Nanobody mutations against a Clostridium Stage 0 sporulation protein A homolog

Target, the Stage 0 sporulation protein A homolog (possibly a single domain): MKKKILVVDDSSYMRMFLTKIIKKTDKYLVFDAPEKDYAIDVFNTVKPDIVTLDLDISENRWGGMEVLTEMIKINPETVVIIITASGDESIKEECMKLGAKNYIKKPVDTGVLLKTIEQYL

Starting nanobody binder, numbered sequentially like the target: QVQLVESGGGLVQAGGSLRLSCAASGSISRILLEGWYRQAPGKQRELVATIISEGFTNYADSVKGRFTISRDNAKNTVYLQMNSLKPEDTAVYYCRHYIESDDDFSQYWGQGTQVTVSS

Here is the predicted structure of the unmutated complex.
Amino acid sequence: MKKKILVVDDSSYMRMFLTKIIKKTDKYLVFDAPEKDYAIDVFNTVKPDIVTLDLDISENRWGGMEVLTEMIKINPETVVIIITASGDESIKEECMKLGAKNYIKKPVDTGVLLKTIEQYL
Amino acid sequence: QVQLVESGGGLVQAGGSLRLSCAASGSISRILLEGWYRQAPGKQRELVATIISEGFTNYADSVKGRFTISRDNAKNTVYLQMNSLKPEDTAVYYCRHYIESDDDFSQYWGQGTQVTVSS
Repeated sequence: MKKKILVVDDSSYMRMFLTKIIKKTDKYLVFDAPEKDYAIDVFNTVKPDIVTLDLDISENRWGGMEVLTEMIKINPETVVIIITASGDESIKEECMKLGAKNYIKKPVDTGVLLKTIEQYL
Repeated sequence: QVQLVESGGGLVQAGGSLRLSCAASGSISRILLEGWYRQAPGKQRELVATIISEGFTNYADSVKGRFTISRDNAKNTVYLQMNSLKPEDTAVYYCRHYIESDDDFSQYWGQGTQVTVSS
């Protein structure tokens, strides 16, 4: 069975872009979610192997941190890769403390994304 | 807009069965994920079951093996088959749908249907 990847980002452009990159490999089932509540429901329903998570998925800048915390609480083994425009090292350190496995700054390089995903499978 | 209407609730003896339905109507492009939630008096609302359009399902531990979620795409209707009902299943049951429409994404809730399981 193909490994499952959930893309969480409130930008429809970014979800389409990331989904296209990942689907082009023909190695994965890809799901997406534009906001916190749906992301958690999909996470529980699909049980994805990897989550790519944008930190700014709500009007509150910390919405993605809430999603990260909840997903790790549900399954501590979940691989969450943070993808975000923020370059703030203190935010990166906090995400890693909360259980994120990797952190990618936008704009997303296709090769870096795919290599990062394969690193955890 | 989209409306969700639950039906099929009622009073049933312990050990009995009920089938809940949630019909979606209105301006629907695509239903992405459907779920059933319940709230007993004095308690927090809890997840019962979810189904995604790709066919994956999830169940609360308390209902696994007794409840089955299913979908009829032609009718835009999701069902919850509830077997071996127990008094602790007594609650108001709500459906929630995530629906994509005009490249936008929204969630909708039904009004709720009462399920009462007597001992």

All structures and outcomes here are computed from models of the binding interface, not measured.

1. Q: What does N58Q, in the binder's CDR2, do to the starting design?
A: It is predicted to be damaging. Asn58 rests against target Asn44 and Thr45 and hydrogen-bonds to target Lys47, whereas Gln58 keeps only the Asn44 contact. The extra methylene probably carries the amide out of position. The starting design remains the current lead.

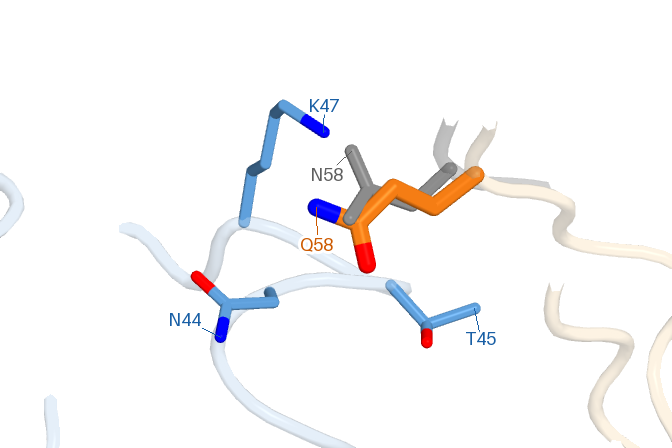
N58Q beside target Asn44, Thr45 and Lys47, with the old side chain gray, the new one orange and target residues blue. The close-ups each come from a single predicted structure, whose polar contacts are dashed; the text goes by what most predictions agree on, which may be fewer bonds.

2. Q: How does F105I in CDR3 fare?
A: The prediction is that it is severely damaging. Both side chains lie against target Pro34 and Tyr38, so the contacts do not explain the loss. Beta-branched isoleucine may fit those rings less well than phenylalanine.

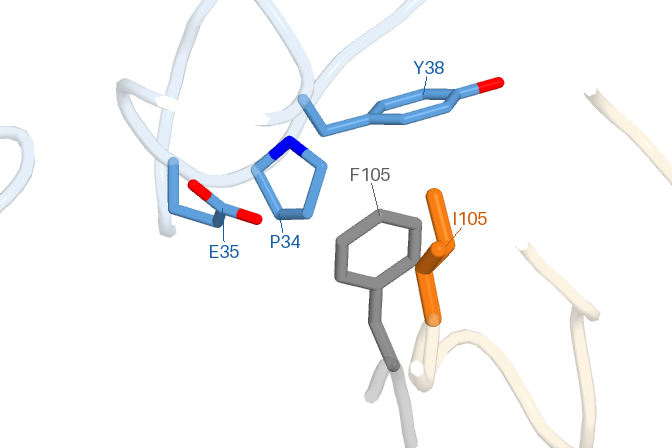
F105I with target Pro34, Glu35 and Tyr38.

3. Q: What follows from pairing Y98T and F105L in CDR3?
A: This design is predicted to be severely damaging and yields no reliable pose. Binder Tyr98 normally hydrogen-bonds to target Asp41 and the backbone of Asp37 and Tyr38, while Phe105 covers target Pro34 and Tyr38. Threonine is probably too short to replace tyrosine, though either mutation could contribute.

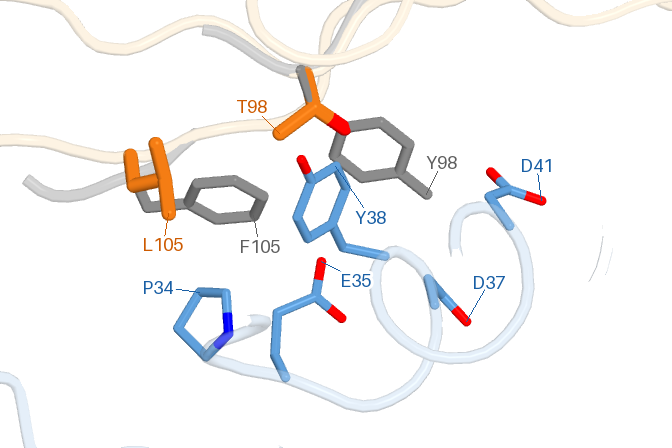
Y98T and F105L overlaid on the earlier pose, with target Pro34, Asp37, Tyr38 and Asp41.

4. Q: What does an aromatic ring do in CDR2, through I52F?
A: It is expected to be highly damaging, and the binder cannot be placed with confidence. Ile52 sits among target Phe31, Val42, Thr45 and Val46. This largely nonpolar patch suits a hydrophobic side chain but apparently lacks room for a ring.

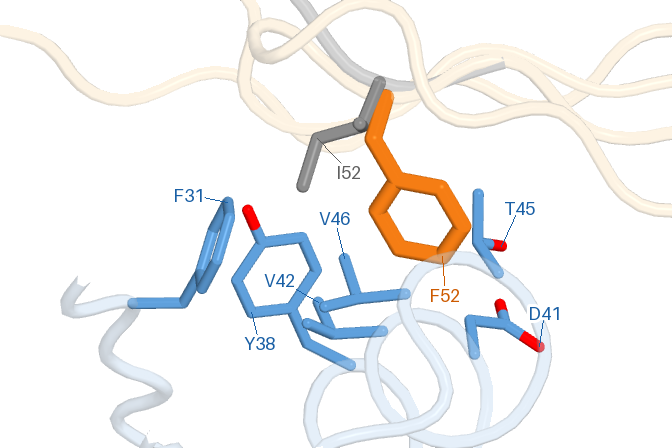
I52F overlaid on the earlier pose, with target Phe31, Val42, Thr45 and Val46.

5. Q: How do the adjacent CDR2 mutations F56P and T57N fare?
A: Together they are predicted to be damaging. Phe56 spans target Lys4, Phe31, Thr45 and Val46, of which proline reaches only Val46. Binder position 57 loses a faint touch on Thr45 and binder Glu54 leaves Phe31, although binder Thr50 now leans on Thr45. Losing the broad ring is a plausible cause.

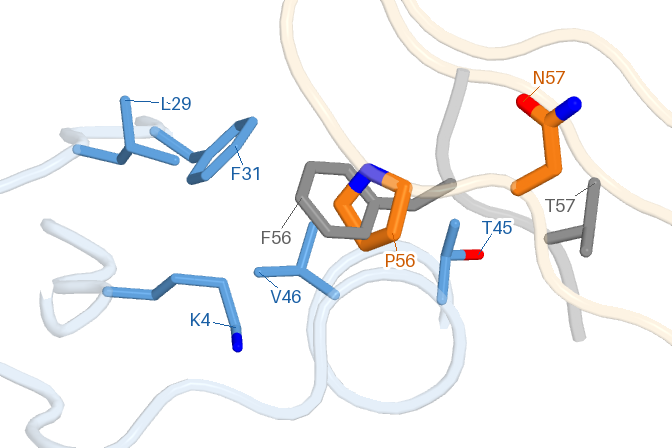
F56P and T57N with target Lys4, Phe31, Thr45 and Val46.

6. Q: What happens with I52V in CDR2 and S106E in CDR3?
A: The pair is predicted to be advantageous, and this design becomes the current lead. Val52 keeps target Thr45 and Val46 but gives up Phe31 and Val42, and binder Asn58 loses its bond to target Lys47. Position 106 has no consistent contact before or after. The contacts do not explain the gain, and neither mutation can be credited alone.

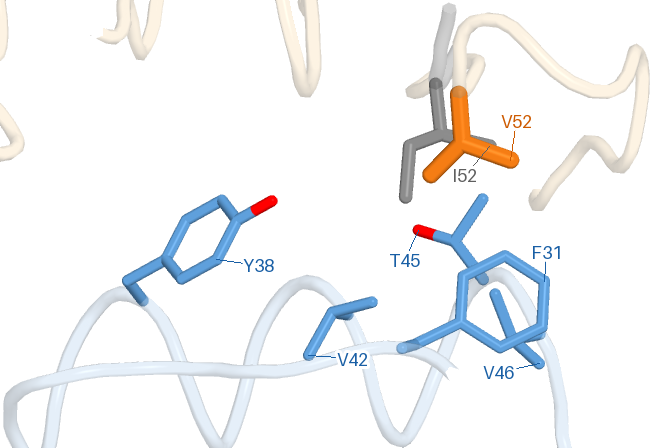
I52V with target Phe31, Val42, Thr45 and Val46.

7. Q: What is the effect of E34M in CDR1 with F105L in CDR3?
A: They are predicted to be tolerated, about level with the current lead, and are not kept. Leu105 holds target Pro34 and Tyr38 but misses Arg15, which Phe105 reaches in the current lead. Binder position 34 has no stable contact either way. Binder Asn58 regains its bond to target Lys47 and Tyr98 settles against target Asp41, perhaps offsetting the loss of binder Tyr37's bond to Asp41 and Phe56's contact with target Thr45.

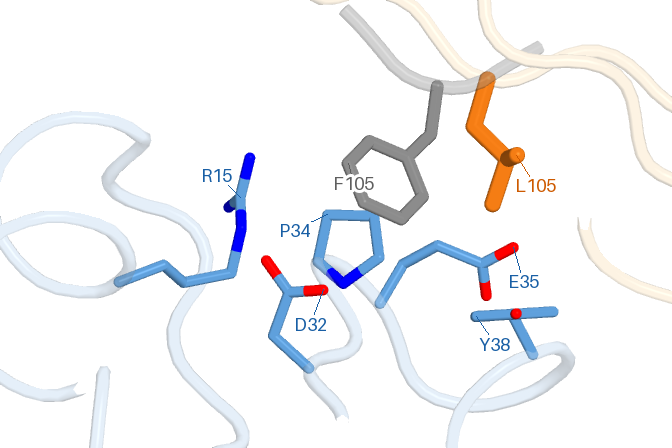
F105L with target Arg15, Pro34 and Tyr38.

8. Q: How does CDR2 respond to T50Q and F56D?
A: The modelled effect is severely damaging, with no dependable pose. In the current lead, Thr50 hydrogen-bonds to target Thr45, and Phe56 covers target Lys4, Leu29, Phe31, Thr45 and Val46. Glutamine may overshoot that bond, and a carboxylate probably suits the mostly nonpolar patch poorly.

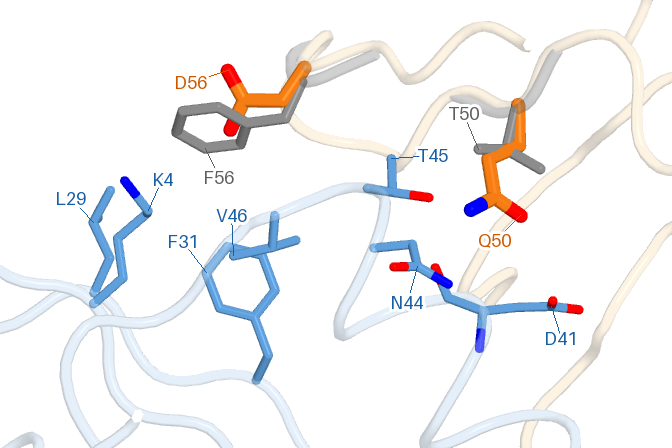
T50Q and F56D overlaid on the earlier pose, with target Lys4, Phe31, Thr45 and Val46.

9. Q: What if F105L comes with E100L, also in CDR3?
A: This combination is predicted to be advantageous, and both mutations join the current lead. Leu105 again keeps target Pro34 and Tyr38 without Arg15. Binder Asn58 recovers its bond to target Lys47, and at target Asp41, binder Tyr98 gains packing while Tyr37 loses its bond. Position 100 makes no lasting contact, so any benefit from removing its charge near this acidic surface would be indirect.

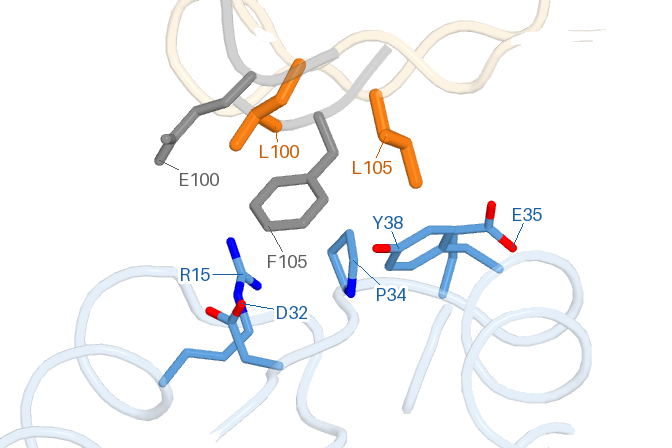
E100L and F105L with target Arg15, Pro34 and Tyr38.

10. Q: What comes of I51Y and V52W in CDR2?
A: They are predicted to be highly damaging and leave the pose uncertain. Ile51 only grazes target Thr45, while Val52 fits against target Thr45 and Val46. Tryptophan probably crowds this site, as phenylalanine seems to, though Tyr51 may share the blame.

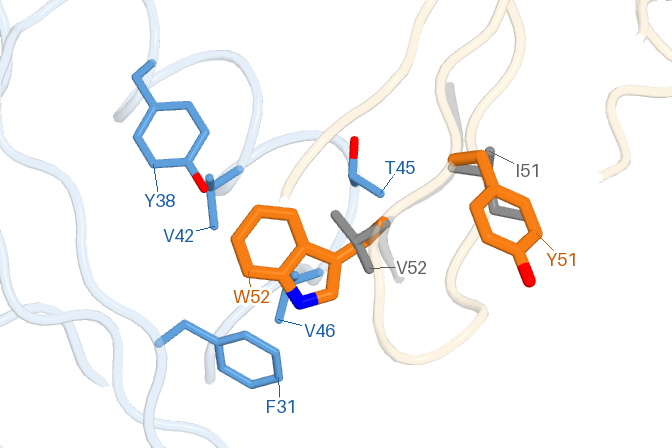
I51Y and V52W with target Phe31, Val42, Thr45 and Val46.

11. Q: How does I51T in CDR2 fare alongside Y98F in CDR3?
A: A severely damaging effect is predicted. Phe98 lies against target Asp37, Tyr38 and Asp41 but lacks the hydroxyl that bonds Tyr98 to Asp41, although binder Tyr37 regains its own bond there. Position 51 still just brushes target Thr45. The missing hydroxyl is a likely cause, but Thr51 might also unsettle its loop.

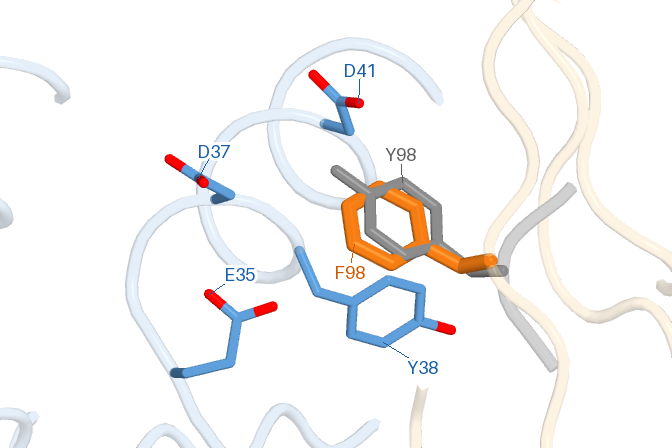
Y98F with target Asp37, Tyr38 and Asp41.

12. Q: What do N58L in CDR2 and L105I in CDR3 bring?
A: The design is predicted to be strongly damaging, and its pose shifts. Leu58 keeps target Asn44 but loses Thr45 and, having no amide, the bond to Lys47. Ile105 still meets target Pro34 and Tyr38, yet design 2 suggests that isoleucine fits poorly there. Both mutations may contribute.

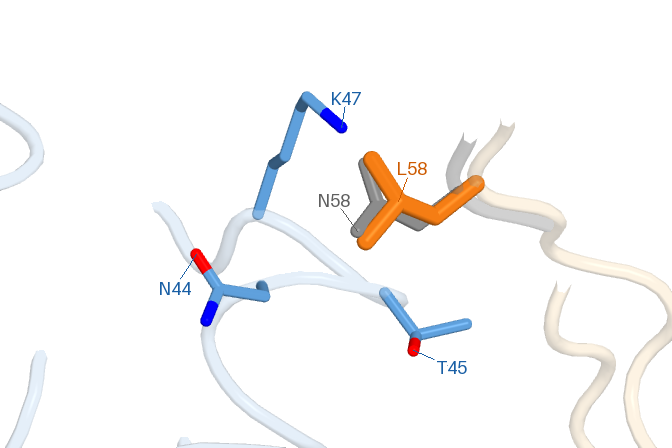
N58L with target Asn44, Thr45 and Lys47.

13. Q: What is the result of I51L and F56G in CDR2?
A: It is predicted to be damaging. Phe56 covers target Lys4, Leu29, Phe31 and Val46, whereas glycine only skims target Thr45, as position 51 does before and after. Binder Arg30 gains a salt bridge to target Asp32, the backbone of binder Gly55 bonds to Lys4, and binder Val52 replaces Glu54 against Phe31. These gains apparently cannot make up for losing the ring and the bond from Asn58 to target Lys47.

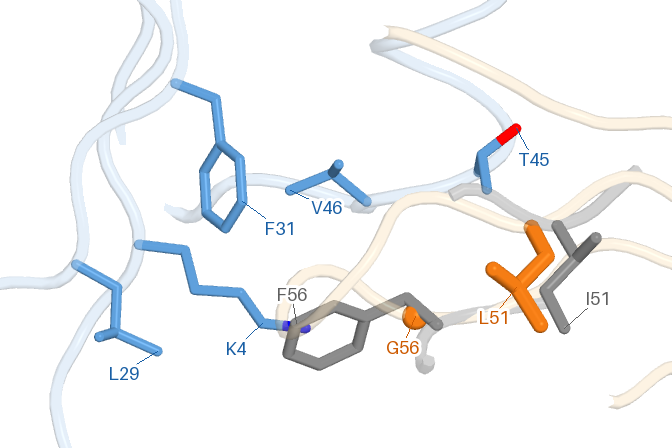
I51L and F56G with target Lys4, Leu29, Phe31, Thr45 and Val46.

14. Q: What happens when V52F in CDR2 accompanies the framework mutation R96N?
A: The two are expected to be severely damaging, and no trustworthy pose emerges. Neutral asparagine cannot replace the salt bridge from Arg96 to target Asp41, and a ring again takes the aliphatic spot beside target Thr45 and Val46. Since Phe52 is already damaging in design 4, the salt bridge's own worth stays unclear.

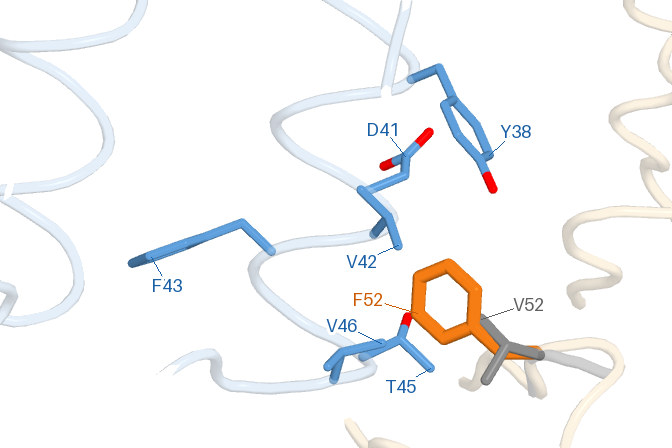
V52F overlaid on the earlier pose, with target Asp41, Val42, Thr45 and Val46.

15. Q: How do T50N and N58W in CDR2 compare with the current lead?
A: They are predicted to be highly damaging. Asn50 loses threonine's hydrogen bond to target Thr45 and only grazes it and Asp41. Trp58 keeps target Asn44 and Thr45 but drops the Lys47 bond, and binder Leu33 leaves target Val42. A new salt bridge from binder Arg30 to target Asp32 seems too little compensation.

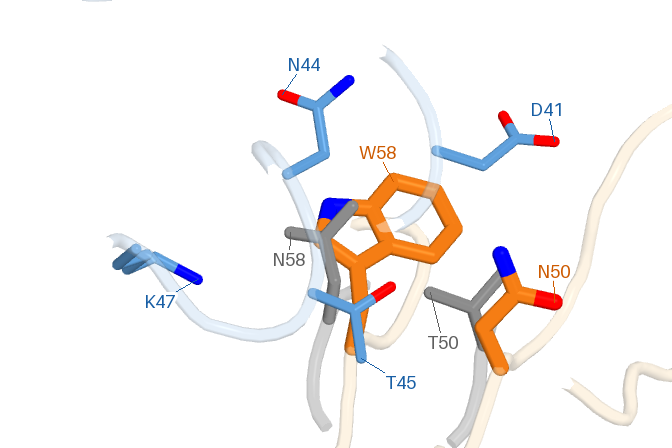
T50N and N58W with target Asp41, Asn44, Thr45 and Lys47.

16. Q: What about L32I in CDR1 with F56D in CDR2?
A: The computed outcome is severely damaging. Binder position 32 stays against target Tyr38. Asp56 forms a salt bridge with target Lys4 and touches Thr45 and Val46, but lacks phenylalanine's contacts with target Leu29 and Phe31. Nonpolar coverage probably matters more here than charge pairing, though L32I is not tested separately.

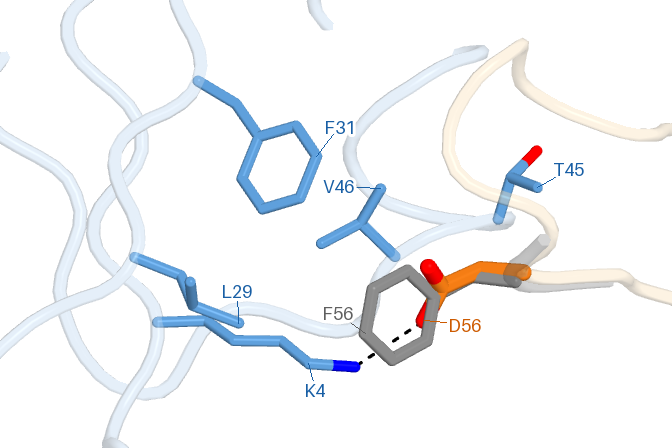
F56D with target Lys4, Leu29, Phe31, Thr45 and Val46.

17. Q: What does E34M in CDR1 do on its own?
A: It is predicted to be advantageous and enters the current lead. Neither side chain steadily contacts the target, and binder Asn58 loses its bond to target Lys47, so the contacts offer no explanation. Removing a negative charge may ease repulsion or improve packing within the binder. The neutral result of design 7 suggests that the accompanying residues matter.

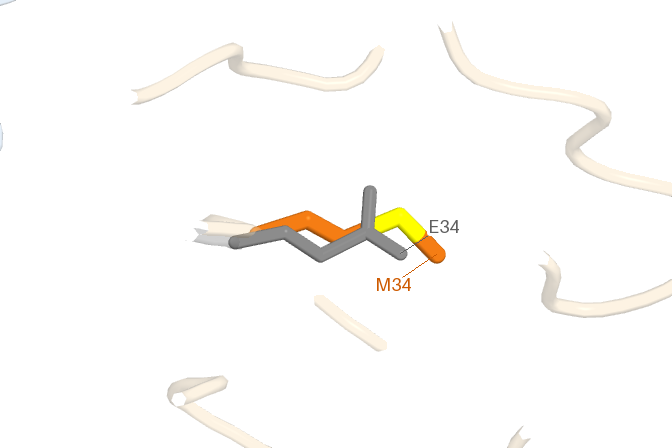
E34M, with no target residue close enough to be drawn.

18. Q: What is the effect of I51N and N58R in CDR2?
A: The pair is predicted to be severely damaging, leaving the binder without a reliable placement. In the current lead, Ile51 scarcely meets target Thr45, and Asn58 rests on target Asn44 and Thr45. Arginine may be too long or be repelled by target Lys47, and polar Asn51 may weaken the binder's internal packing.

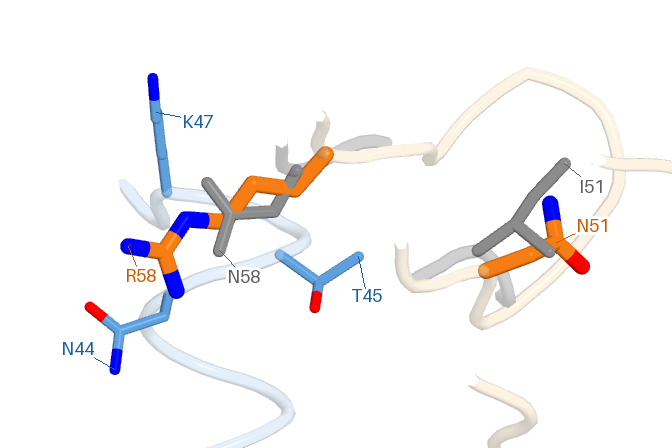
I51N and N58R with target Asn44, Thr45 and Lys47.

The best overall is design 17, which carries E34M, I52V, E100L, F105L and S106E. Together these are predicted to be strongly advantageous over the start, with a confidently modelled interface.

Its sequence: QVQLVESGGGLVQAGGSLRLSCAASGSISRILLMGWYRQAPGKQRELVATIVSEGFTNYADSVKGRFTISRDNAKNTVYLQMNSLKPEDTAVYYCRHYILSDDDLEQYWGQGTQVTVSS

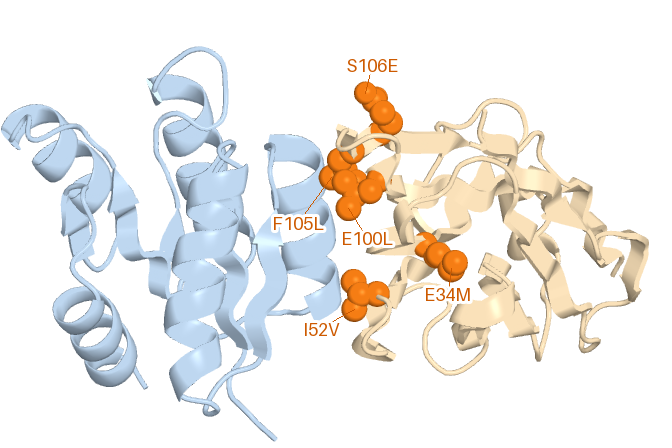
The final complex, with the target pale blue, the binder pale orange and side chains that differ from the start as orange spheres.

The predictions favor a binder that covers the target helix from Tyr38 to Val46. Binder Leu32, Leu33 and Leu105 supply nonpolar contact around target Tyr38, with Leu105 also meeting target Pro34. Target Asp41 takes a hydrogen bond from binder Tyr98 and a salt bridge from Arg96. In CDR2, the preferred residues are threonine at 50 to bond with target Thr45, a small aliphatic side chain at 52, phenylalanine at 56 across target Leu29, Phe31 and Val46, and compact asparagine at 58, whose bond to target Lys47 appears dispensable. Away from direct contact, the predictions favor methionine over glutamate at binder position 34, and possibly leucine at 100.

They disfavor aromatic bulk at binder position 52, isoleucine at 105 and longer side chains at 58. On the evidence of paired mutations, they also disfavor giving up the ring at 56 or the hydroxyls at 50 and 98.